The target is a phage-associated protein from Halanaerobium, possibly a single domain of it: MAKKLTGKDILLLLLYLPGKTDKKNEPIIGRTRLTKMIYIFNKELKNKFDKLDESTLPDFFAYDYGPFSKDLLDDIQFFVNIDFVIEKVEKIQQTTADYEESEYNYNEEIGFGNVNSMENDPPNLYSYRLAEKGIEFVEENILENISKQQKEYLIKFKRKINTLSLDSILSYVYNKYPDAAENSLIRSDYIAEAGAKND

The starting binder is an antibody Fv, with heavy-chain and light-chain variable domains: VH: QVQLQESGPGLVKPSETLSLTCSVSGATFFMQFWIWIRQPAGKGLEWIGRFVGEDSIYYNPSLRSRVTMSVDTSKNQFSLKLTSVTAADTAVYYCARELDKNGGGFVIDYWGQGTLVTVSS VL: DIQMTQSPATLSASVGDRVSITCRASQSVRDKLAWYQQKPGKAPKLLIYKASSLQSGVPSRFSGSGSGSEFTLTISSLQPDDFAIYYCQQVLSLPLTFGQGTKVEIK

Modelled complex:
């Protein structure tokens, strides 16, 4: 079969794989982190997967807080609803300001945040990992369609995503893909004016 | 631990091409910012160019017409070429890594040892 | 390009002295300012980022202040190990630019 992987399969696979913990099902901490992870996969890694139907990958648009994908949010919600993905929600203190600022702004962008809570309540922190059904699905249906080399690429990718601060991830996205920063309200914190590009 | 080491000829004749290589250990290039900087004697540091990730390269406009950077991910090395050199290009050349520190902008957290390149007939 | 000007060019002080180095930008760089220390024959080392944040492993006698276009690096009690050249760097816009350096001589 020529195409056996979809964008939904990639999402579950990335949640399943180890990264910095060296254990499977390593969580992704934050909606912004997950969104930028999938954005970077689409821009840089998708062509390493010959069995991937690229037409099934979520679309991204330049929005007030960088790349945004309703398709991805819908996929996440679908998986939460069918008990493949666990969404954990926590209140966090402002002492992690760079992460909290990015996560709060992302929530406002998609309409999930409480506008009044910034000044009186700590913002929500969302984290994602697979539920048992999701783990079983990946092991039974997805792993057979990726090579050892493809798996190692994704593990290294997840390790980097989970190791970098959100500021570093946003700086990478905005400086490498300036079109994604076009409408961003926070871009001035992450973009140095680009010099001459070699092209 | 991240380590960077410059290599290349220490003496280059005027009008020729300066060519340097940076070998990196303890890190990969992926999603990181890698740069060349130079320091002429008795002058400050000059940012030459940045390579972002594995394939995006940006140059200081003052050097753009003469500078080329390239990367070899298989050897974990990146390189600098500066054409048509003059005595003004004599400097200590550093390779380095930049990162954004908590929204404070791109700072340089790892530096190579530096290599002196002299442009002289 | 944003021009960075340091003063003084050379500073002579005794061990235990409080010393300050000023960095001025040709236009506002907000808080996008870093300080580096360079000892003879060595590469520079990051001391301060975001104008006032101390890099991990840097002694607390080093501090940074300022925003916009004027910044100060302060060493509260000069030690023999602090003999070096100090550079500021704006990190707001490309090309990233440095001050010309301040040599601190301990005597």
């Amino acid at each position: 079969m020529a195409k056996k992987l979809t964008g939904k399969d990639i999402l579950l696979l990335l949640l399943y794989l180890p990264g910095k913990t060296d254990k499977k099902n390593e969580p992704i901490i934050g909606r912004t982190r997950l969104t930028k992870m999938i954005y970077i996969f689409n821009k840089e890694l998708k062509n390493k997967f010959d069995k991937l139907d690229e037409s099934t990958l979520p679309d991204f648009f330049a929005y007030d807080y960088g790349p945004f994908s309703k398709d991805l949010l819908d996929d996440i919600q679908f998986f939460v609803n069918i008990d493949f993905v666990i969404e954990k929600v926590e209140k966090i203190q402002q002492t992690t300001a760079d992460y909290e600022e990015s996560e709060y702004n992302y929530n406002e962008e998609i309409g999930f945040g409480n506008v009044n809570s910034m000044e009186n309540d700590p913002p929500n922190l969302y984290s994602y990992r697979l539920a048992e059904k999701g783990i079983e699905f990946v092991e039974e249906n997805i792993l057979e369609n990726i090579s050892k080399q493809q798996k190692e690429y994704l593990i290294k990718f997840k390790r980097k995503i989970n190791t970098l601060s959100l500021d570093s991830i946003l700086s990478y996205v905005y400086n490498k893909y300036p079109d994604a920063a076009e409408n961003s309200l926070i871009r001035s914190d992450y973009i140095a004016e680009a010099g001459a590009k070699n092209d | 631990q991240v380590q960077l080491q410059e290599s290349g000829p220490g003496l280059v004749k005027p009008s020729e091409t300066l060519s340097l290589t940076c070998s990196v250990s303890g890190a990969t290039f992926f999603m990181q910012f890698w740069i060349w900087i130079r320091q002429p004697a008795g002058k400050g540091l000059e940012w030459i160019g940045r390579f972002v990730g594995e394939d995006s390269i940006y140059y200081n406009p003052s050097l753009r017409s003469r500078v080329t950077m390239s990367v070899d991910t298989s050897k974990n090395q990146f390189s600098l070429k500066l054409t048509s050199v003059t005595a003004a290009d004599t400097a200590v050349y550093y390779c380095a890594r930049e990162l954004d520190k908590n929204g404070g902008g791109f700072v340089i957290d790892y530096w190579g040892q530096g290599t002196l390149v002299t442009v002289s007939s | 390009d944003i021009q960075m000007t340091q003063s003084p060019a050379t500073l002579s002080a005794s061990v235990g002295d409080r010393v300050s180095i000023t960095c001025r930008a040709s236009q506002s760089v907000r808080d996008k300012l870093a300080w580096y220390q360079q000892k003879p024959g060595k590469a520079p080392k990051l001391l301060i980022y975001k104008a006032s944040s101390l890099q991990s492993g840097v002694p607390s006698r080093f501090s940074g202040s300022g925003s916009g276009s004027e910044f100060t690096l302060t060493i509260s009690s000069l030690q023999p190990d602090d003999f070096a050249i100090y550079y500021c760097q704006q990190v707001l816009s490309l090309p990233l630019t440095f001050g010309q350096g301040t040599k601190v001589e301990i005597k």

The site is largely helical. Target Ile40, Phe157, Ile161, Leu164, Ile169 and Tyr172 form a hydrophobic patch, which the first heavy-chain loop covers. Nearby lie the target's polar Ser171 and Asn175, basic Lys160 and Lys176, and acidic Asp167 and Asp189. The light chain reaches a target loop around Ala192 and Glu193. Residues are numbered sequentially along each chain, without an antibody numbering scheme.

All structures and binding effects described here are computed, not measured. Each step edits the parent, meaning the best design so far, and is compared with it.

The first step, heavy-chain N102D, leaves predicted binding about the same. Asn102, in the third heavy-chain loop, only grazes target Asp98 and Asp167. Aspartate puts a negative charge near Asp167, and a few peripheral contacts shift, but the position may be too loosely engaged for repulsion to matter. The parent stays.

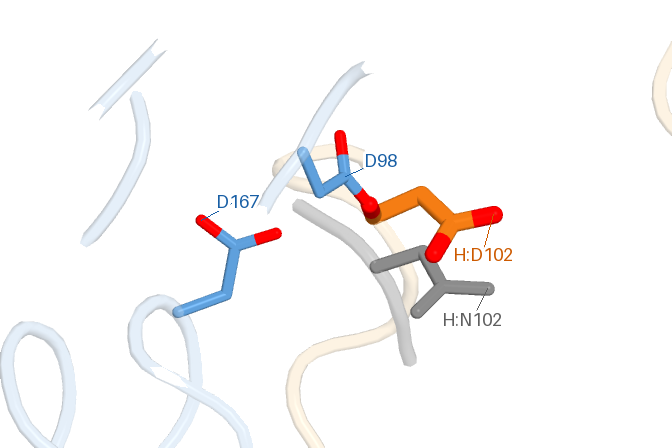
Heavy-chain N102D near target Asp98 and Asp167, with the old side chain gray, the new one orange and target residues blue. These views use one predicted model apiece and draw its polar contacts as dashes; the discussion ignores those that don't recur across predictions.

With heavy-chain D100N, in the same loop, the design is predicted to bind more tightly. Asp100 lies against target Ser171 and hydrogen-bonds to it. Asparagine keeps that bond and adds one to the backbone of target Asp189. The amide can donate hydrogen bonds and carries no charge, which plausibly suits these acidic surroundings.

Other contacts move too. Heavy-chain Thr28 bonds to target Lys160, heavy-chain Gln32 settles against target Leu164, and light-chain Leu92 makes a backbone bond with target Glu193, while heavy-chain Tyr58, Arg64 and Gly103 lose hydrogen bonds. D100N is carried forward in the new parent.

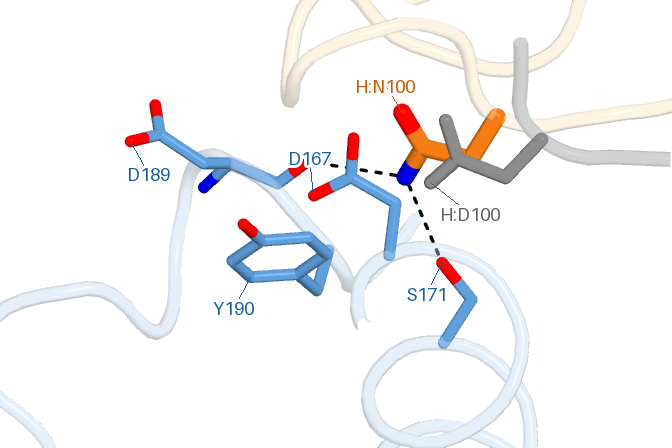
Heavy-chain D100N with target Asp167, Ser171, Asp189 and Tyr190.

Heavy-chain F33Y is predicted to bind far more weakly. Phe33, in the first loop, rests against target Ser171, Tyr172 and Asn175. Tyrosine adds only a hydroxyl, yet the resulting complex cannot be placed reliably. There may be no room or bonding partner for that group, though no dependable contacts are available to confirm this. Phe33 stays.

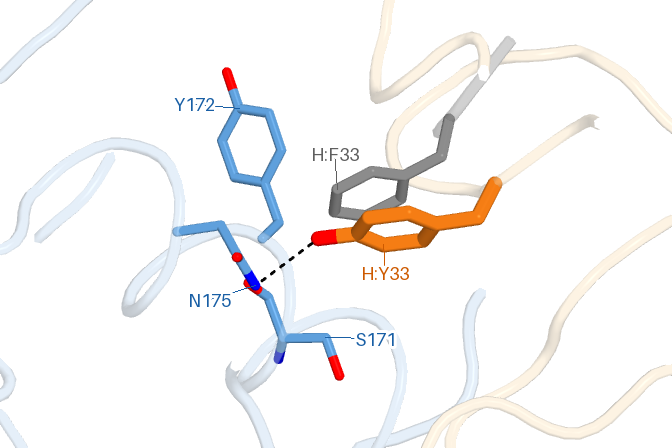
Heavy-chain F33Y with target Ser171, Tyr172 and Asn175.

Next door, heavy-chain Q32N gives much weaker predicted binding. Gln32 hydrogen-bonds to target Lys160 and lies against target Leu164. Asparagine offers the same amide on a side chain one carbon shorter, and it only brushes Lys160. Heavy-chain Thr28 also loses its bond to that lysine. Reach appears to matter here, and the edit is dropped.

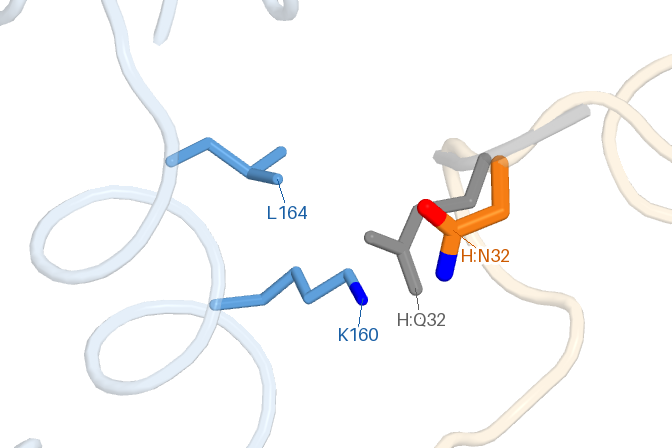
Heavy-chain Q32N beside target Lys160 and Leu164.

Heavy-chain Y59T makes little difference to predicted binding. In this parent, Tyr59 of the second loop is at the rim, scarcely meeting target Asn198. Threonine makes no lasting contact, so there seems to be little to lose. The parent is unchanged.

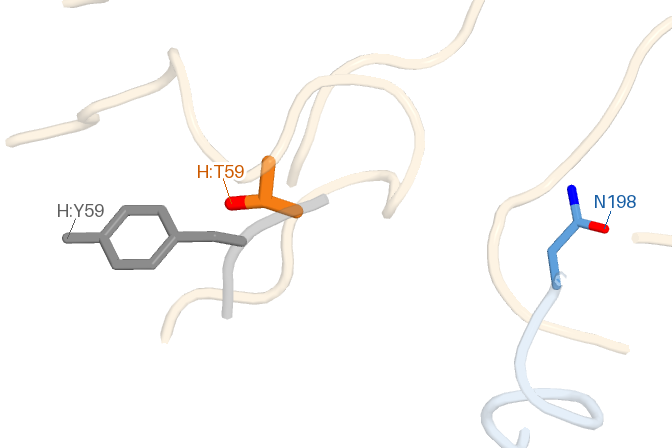
Heavy-chain Y59T near target Asn198.

After heavy-chain M31Y, the design is predicted to bind more weakly. Met31 nestles among target Ile40, Lys160, Ile161, Leu164, Ile169 and Tyr172. Tyrosine keeps Lys160, Leu164 and Tyr172 but misses the isoleucines. Heavy-chain Phe30 also leaves target Phe157, and heavy-chain Thr28 loses its bond to Lys160. A flexible methionine can probably follow this hydrophobic surface where a rigid ring cannot. Met31 is kept.

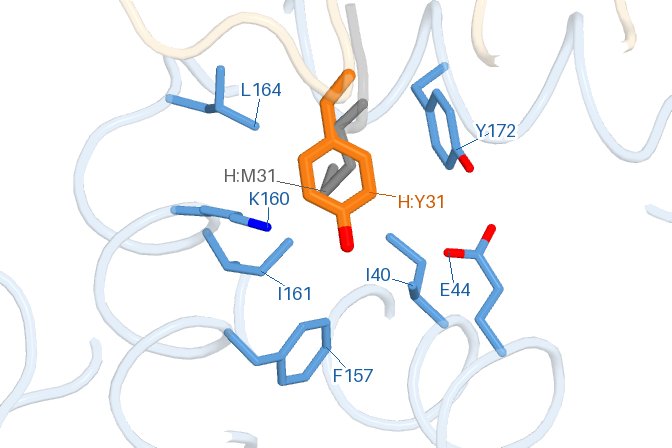
Heavy-chain M31Y among target Ile40, Glu44, Phe157, Lys160, Ile161, Leu164 and Tyr172.

Light-chain R30T is predicted to bind about as tightly as the parent. Arg30, in the first light-chain loop, hydrogen-bonds to target Ser188 and forms a salt bridge with target Asp189. Threonine keeps neither. The contacts do not explain why this costs so little, although exposed charge pairs often add little because water competes for them. The edit is not adopted.

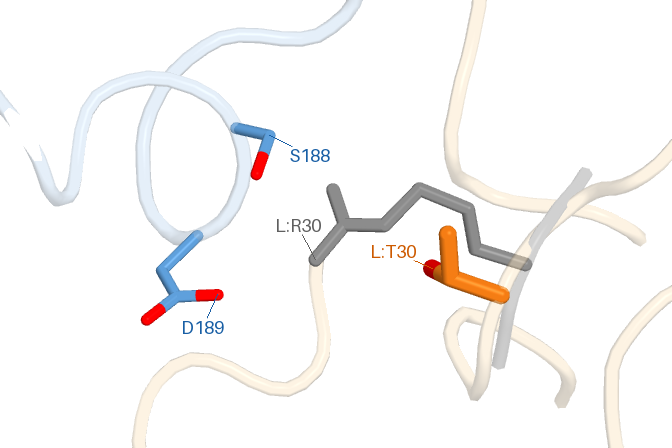
Light-chain R30T beside target Ser188 and Asp189.

Heavy-chain Y59S leaves predicted binding essentially level. Serine forms a hydrogen bond to target Asn198, which tyrosine only skims. Since tyrosine, threonine and serine fare alike, this rim contact appears to carry little weight. The parent stands.

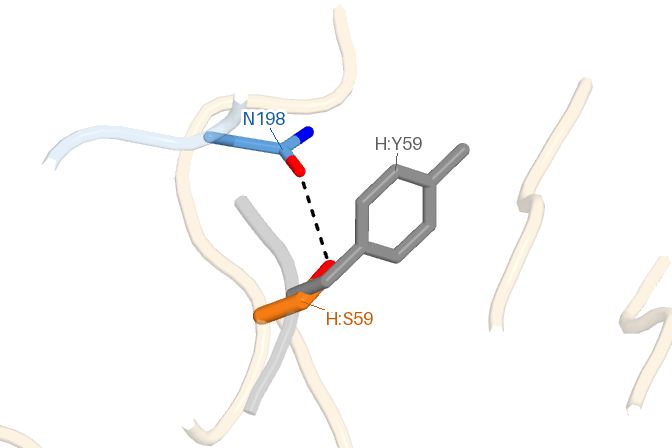
Heavy-chain Y59S near target Asn198.

Light-chain L96F yields a design predicted to bind more tightly. Leu96, in the third light-chain loop, has no persistent contact with the target, whereas phenylalanine reaches target Ala192. The larger ring probably fills space beside the alanine's methyl group, burying nonpolar surface. This design, carrying heavy-chain D100N and light-chain L96F, becomes the parent.

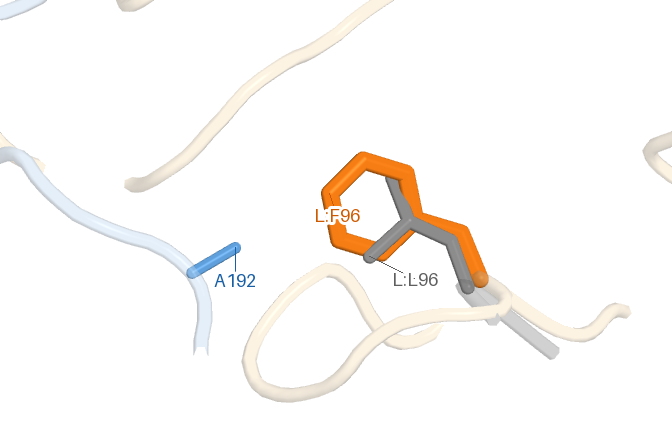
Light-chain L96F with target Ala192.

Predicted binding is far weaker with heavy-chain F33G. Glycine removes the ring that lies on target Ser171, Tyr172 and Asn175, and again the model finds no trustworthy arrangement of the complex. Both enlarging and removing this side chain are costly, which suggests a close fit for phenylalanine. The edit is discarded.

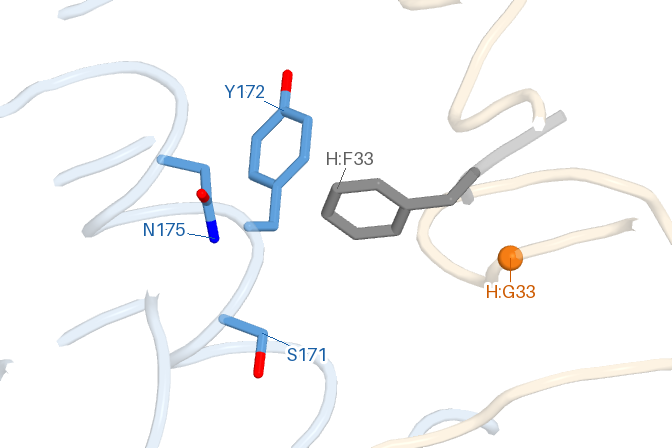
Heavy-chain F33G with target Ser171, Tyr172 and Asn175.

Heavy-chain N100F is predicted to bind more weakly. Phenylalanine lies against target Asp167, Ser171 and Tyr190, but cannot make asparagine's hydrogen bonds to Ser171 and the Asp189 backbone. Heavy-chain Ser56 gains contact with target Lys176, while heavy-chain Thr28 and Gln32 lose bonds to target Lys160, and Gln32 leaves target Leu164. Taken with the aspartate result, this suggests that position 100 needs a side chain that is polar as well as neutral. Asn100 stays.

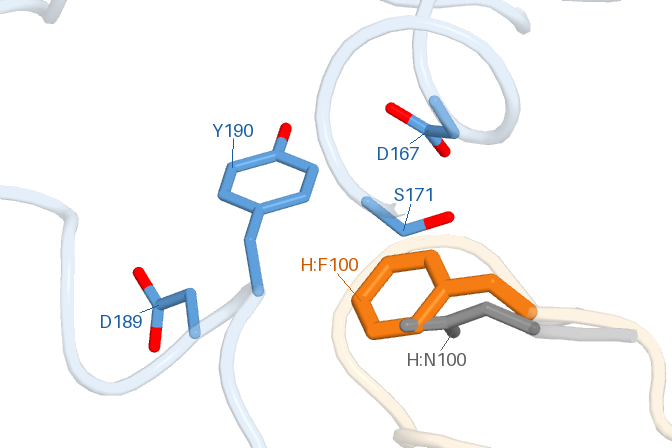
Heavy-chain N100F among target Asp167, Ser171, Asp189 and Tyr190.

Heavy-chain N102D, now made on the current parent, again has no clear effect on predicted binding. Here Asn102 has a backbone hydrogen bond to target Asp167. Aspartate preserves it while bringing like charges close. A bond through the backbone need not depend on the side chain, which may explain the tolerance. The parent is retained.

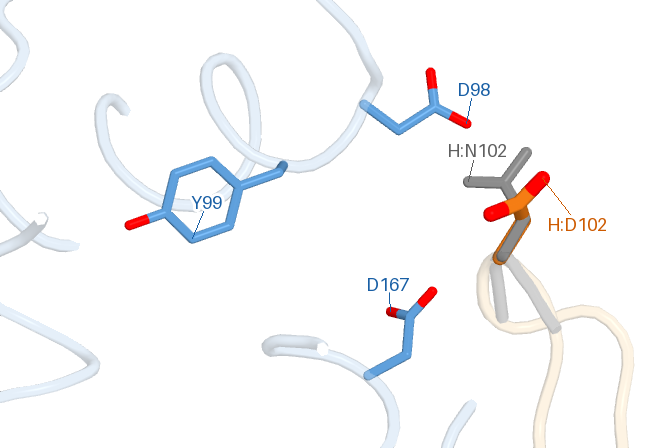
Heavy-chain N102D near target Asp98, Tyr99 and Asp167.

With heavy-chain N102Y, predicted binding is likewise about the same. The backbone bond to target Asp167 persists, and the ring adds contact with target Asp98 without evident benefit. An amide, an acid and an aromatic ring all seem acceptable here, and Asn102 remains.

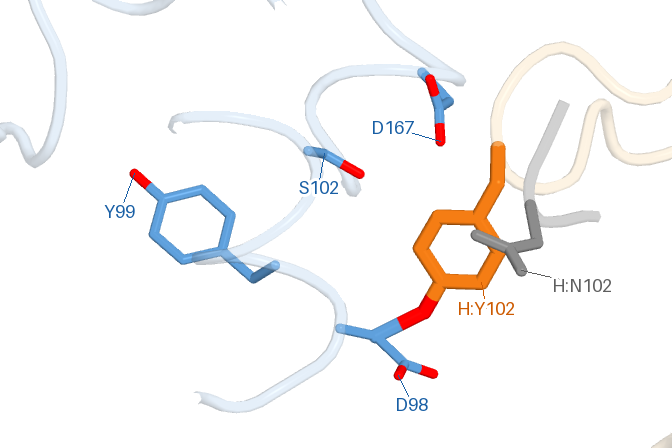
Heavy-chain N102Y near target Asp98, Tyr99, Ser102 and Asp167.

Heavy-chain G53P is predicted to bind much as the parent does. Gly53, in the second loop, hardly meets target Lys176, while proline makes a backbone hydrogen bond to it. However, heavy-chain Asp55 trades its salt bridge with Lys176 for simple packing, and heavy-chain Glu54 approaches the like charge of target Glu44. Light-chain Leu94 gains contact with target Ala194. These gains and losses may cancel, and the edit is not kept.

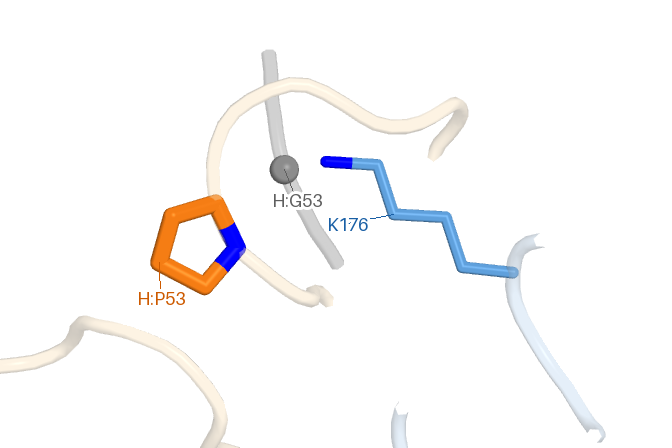
Heavy-chain G53P beside target Lys176.

Heavy-chain D55Y is predicted to bind far more weakly. Asp55 forms a salt bridge with target Lys176, which the uncharged tyrosine barely reaches. Heavy-chain Thr28, Met31 and Gln32 also lose contacts with target Lys160. Because the bridge disappears at little cost in G53P, its loss alone may not explain this result: the bulky ring may also disturb how the neighboring loop sits. Asp55 is retained.

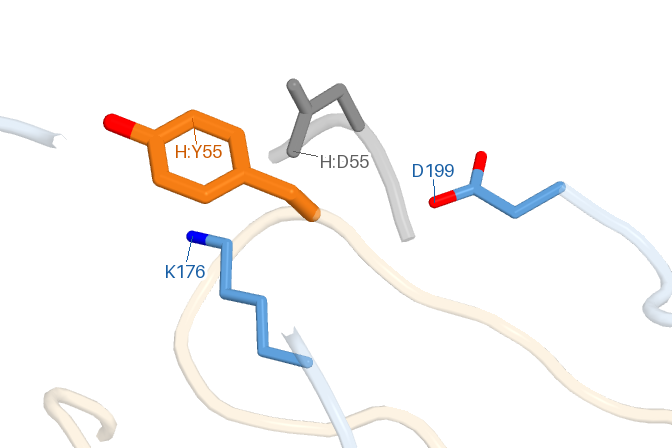
Heavy-chain D55Y with target Lys176 and Asp199.

The best design overall carries heavy-chain D100N and light-chain L96F. It is predicted to bind far more tightly than the starting antibody, with moderate confidence in the modelled interface.

Its sequences are: VH: QVQLQESGPGLVKPSETLSLTCSVSGATFFMQFWIWIRQPAGKGLEWIGRFVGEDSIYYNPSLRSRVTMSVDTSKNQFSLKLTSVTAADTAVYYCARELNKNGGGFVIDYWGQGTLVTVSS VL: DIQMTQSPATLSASVGDRVSITCRASQSVRDKLAWYQQKPGKAPKLLIYKASSLQSGVPSRFSGSGSGSEFTLTISSLQPDDFAIYYCQQVLSLPFTFGQGTKVEIK

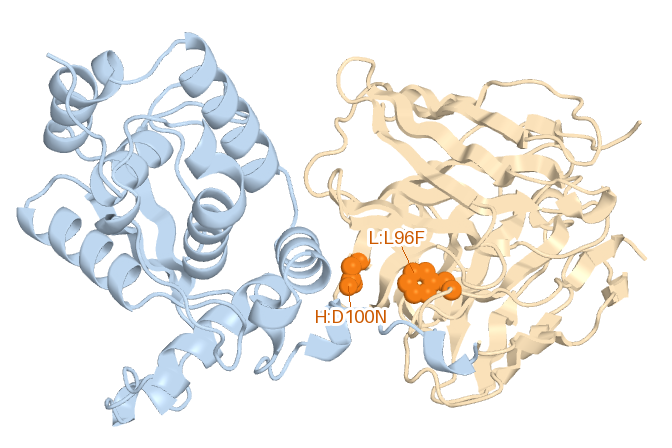
The whole final complex, with the target pale blue, the binder pale orange and the side chains that differ from the start as orange spheres.

For this target, the predictions favor a closely fitted first heavy-chain loop: flexible, hydrophobic Met31 in the isoleucine-rich patch, Gln32 long enough to reach target Lys160, and Phe33 against target Ser171, Tyr172 and Asn175. They also favor a neutral amide at heavy-chain 100, bonding to target Ser171 and the Asp189 backbone, a small acidic residue at heavy-chain 55 facing target Lys176, and an aromatic ring at light-chain 96 against target Ala192.

Heavy-chain 53, 59 and 102 and light-chain 30 tolerate the substitutions tried, with no predicted gain. The predictions argue against tyrosine at heavy-chain 31, 33 or 55, shortening Gln32, removing the ring of Phe33, and placing an acid or a bulky nonpolar ring at heavy-chain 100. Several weaker designs also lose bonds to target Lys160, so those contacts are worth checking even after an edit made some distance away.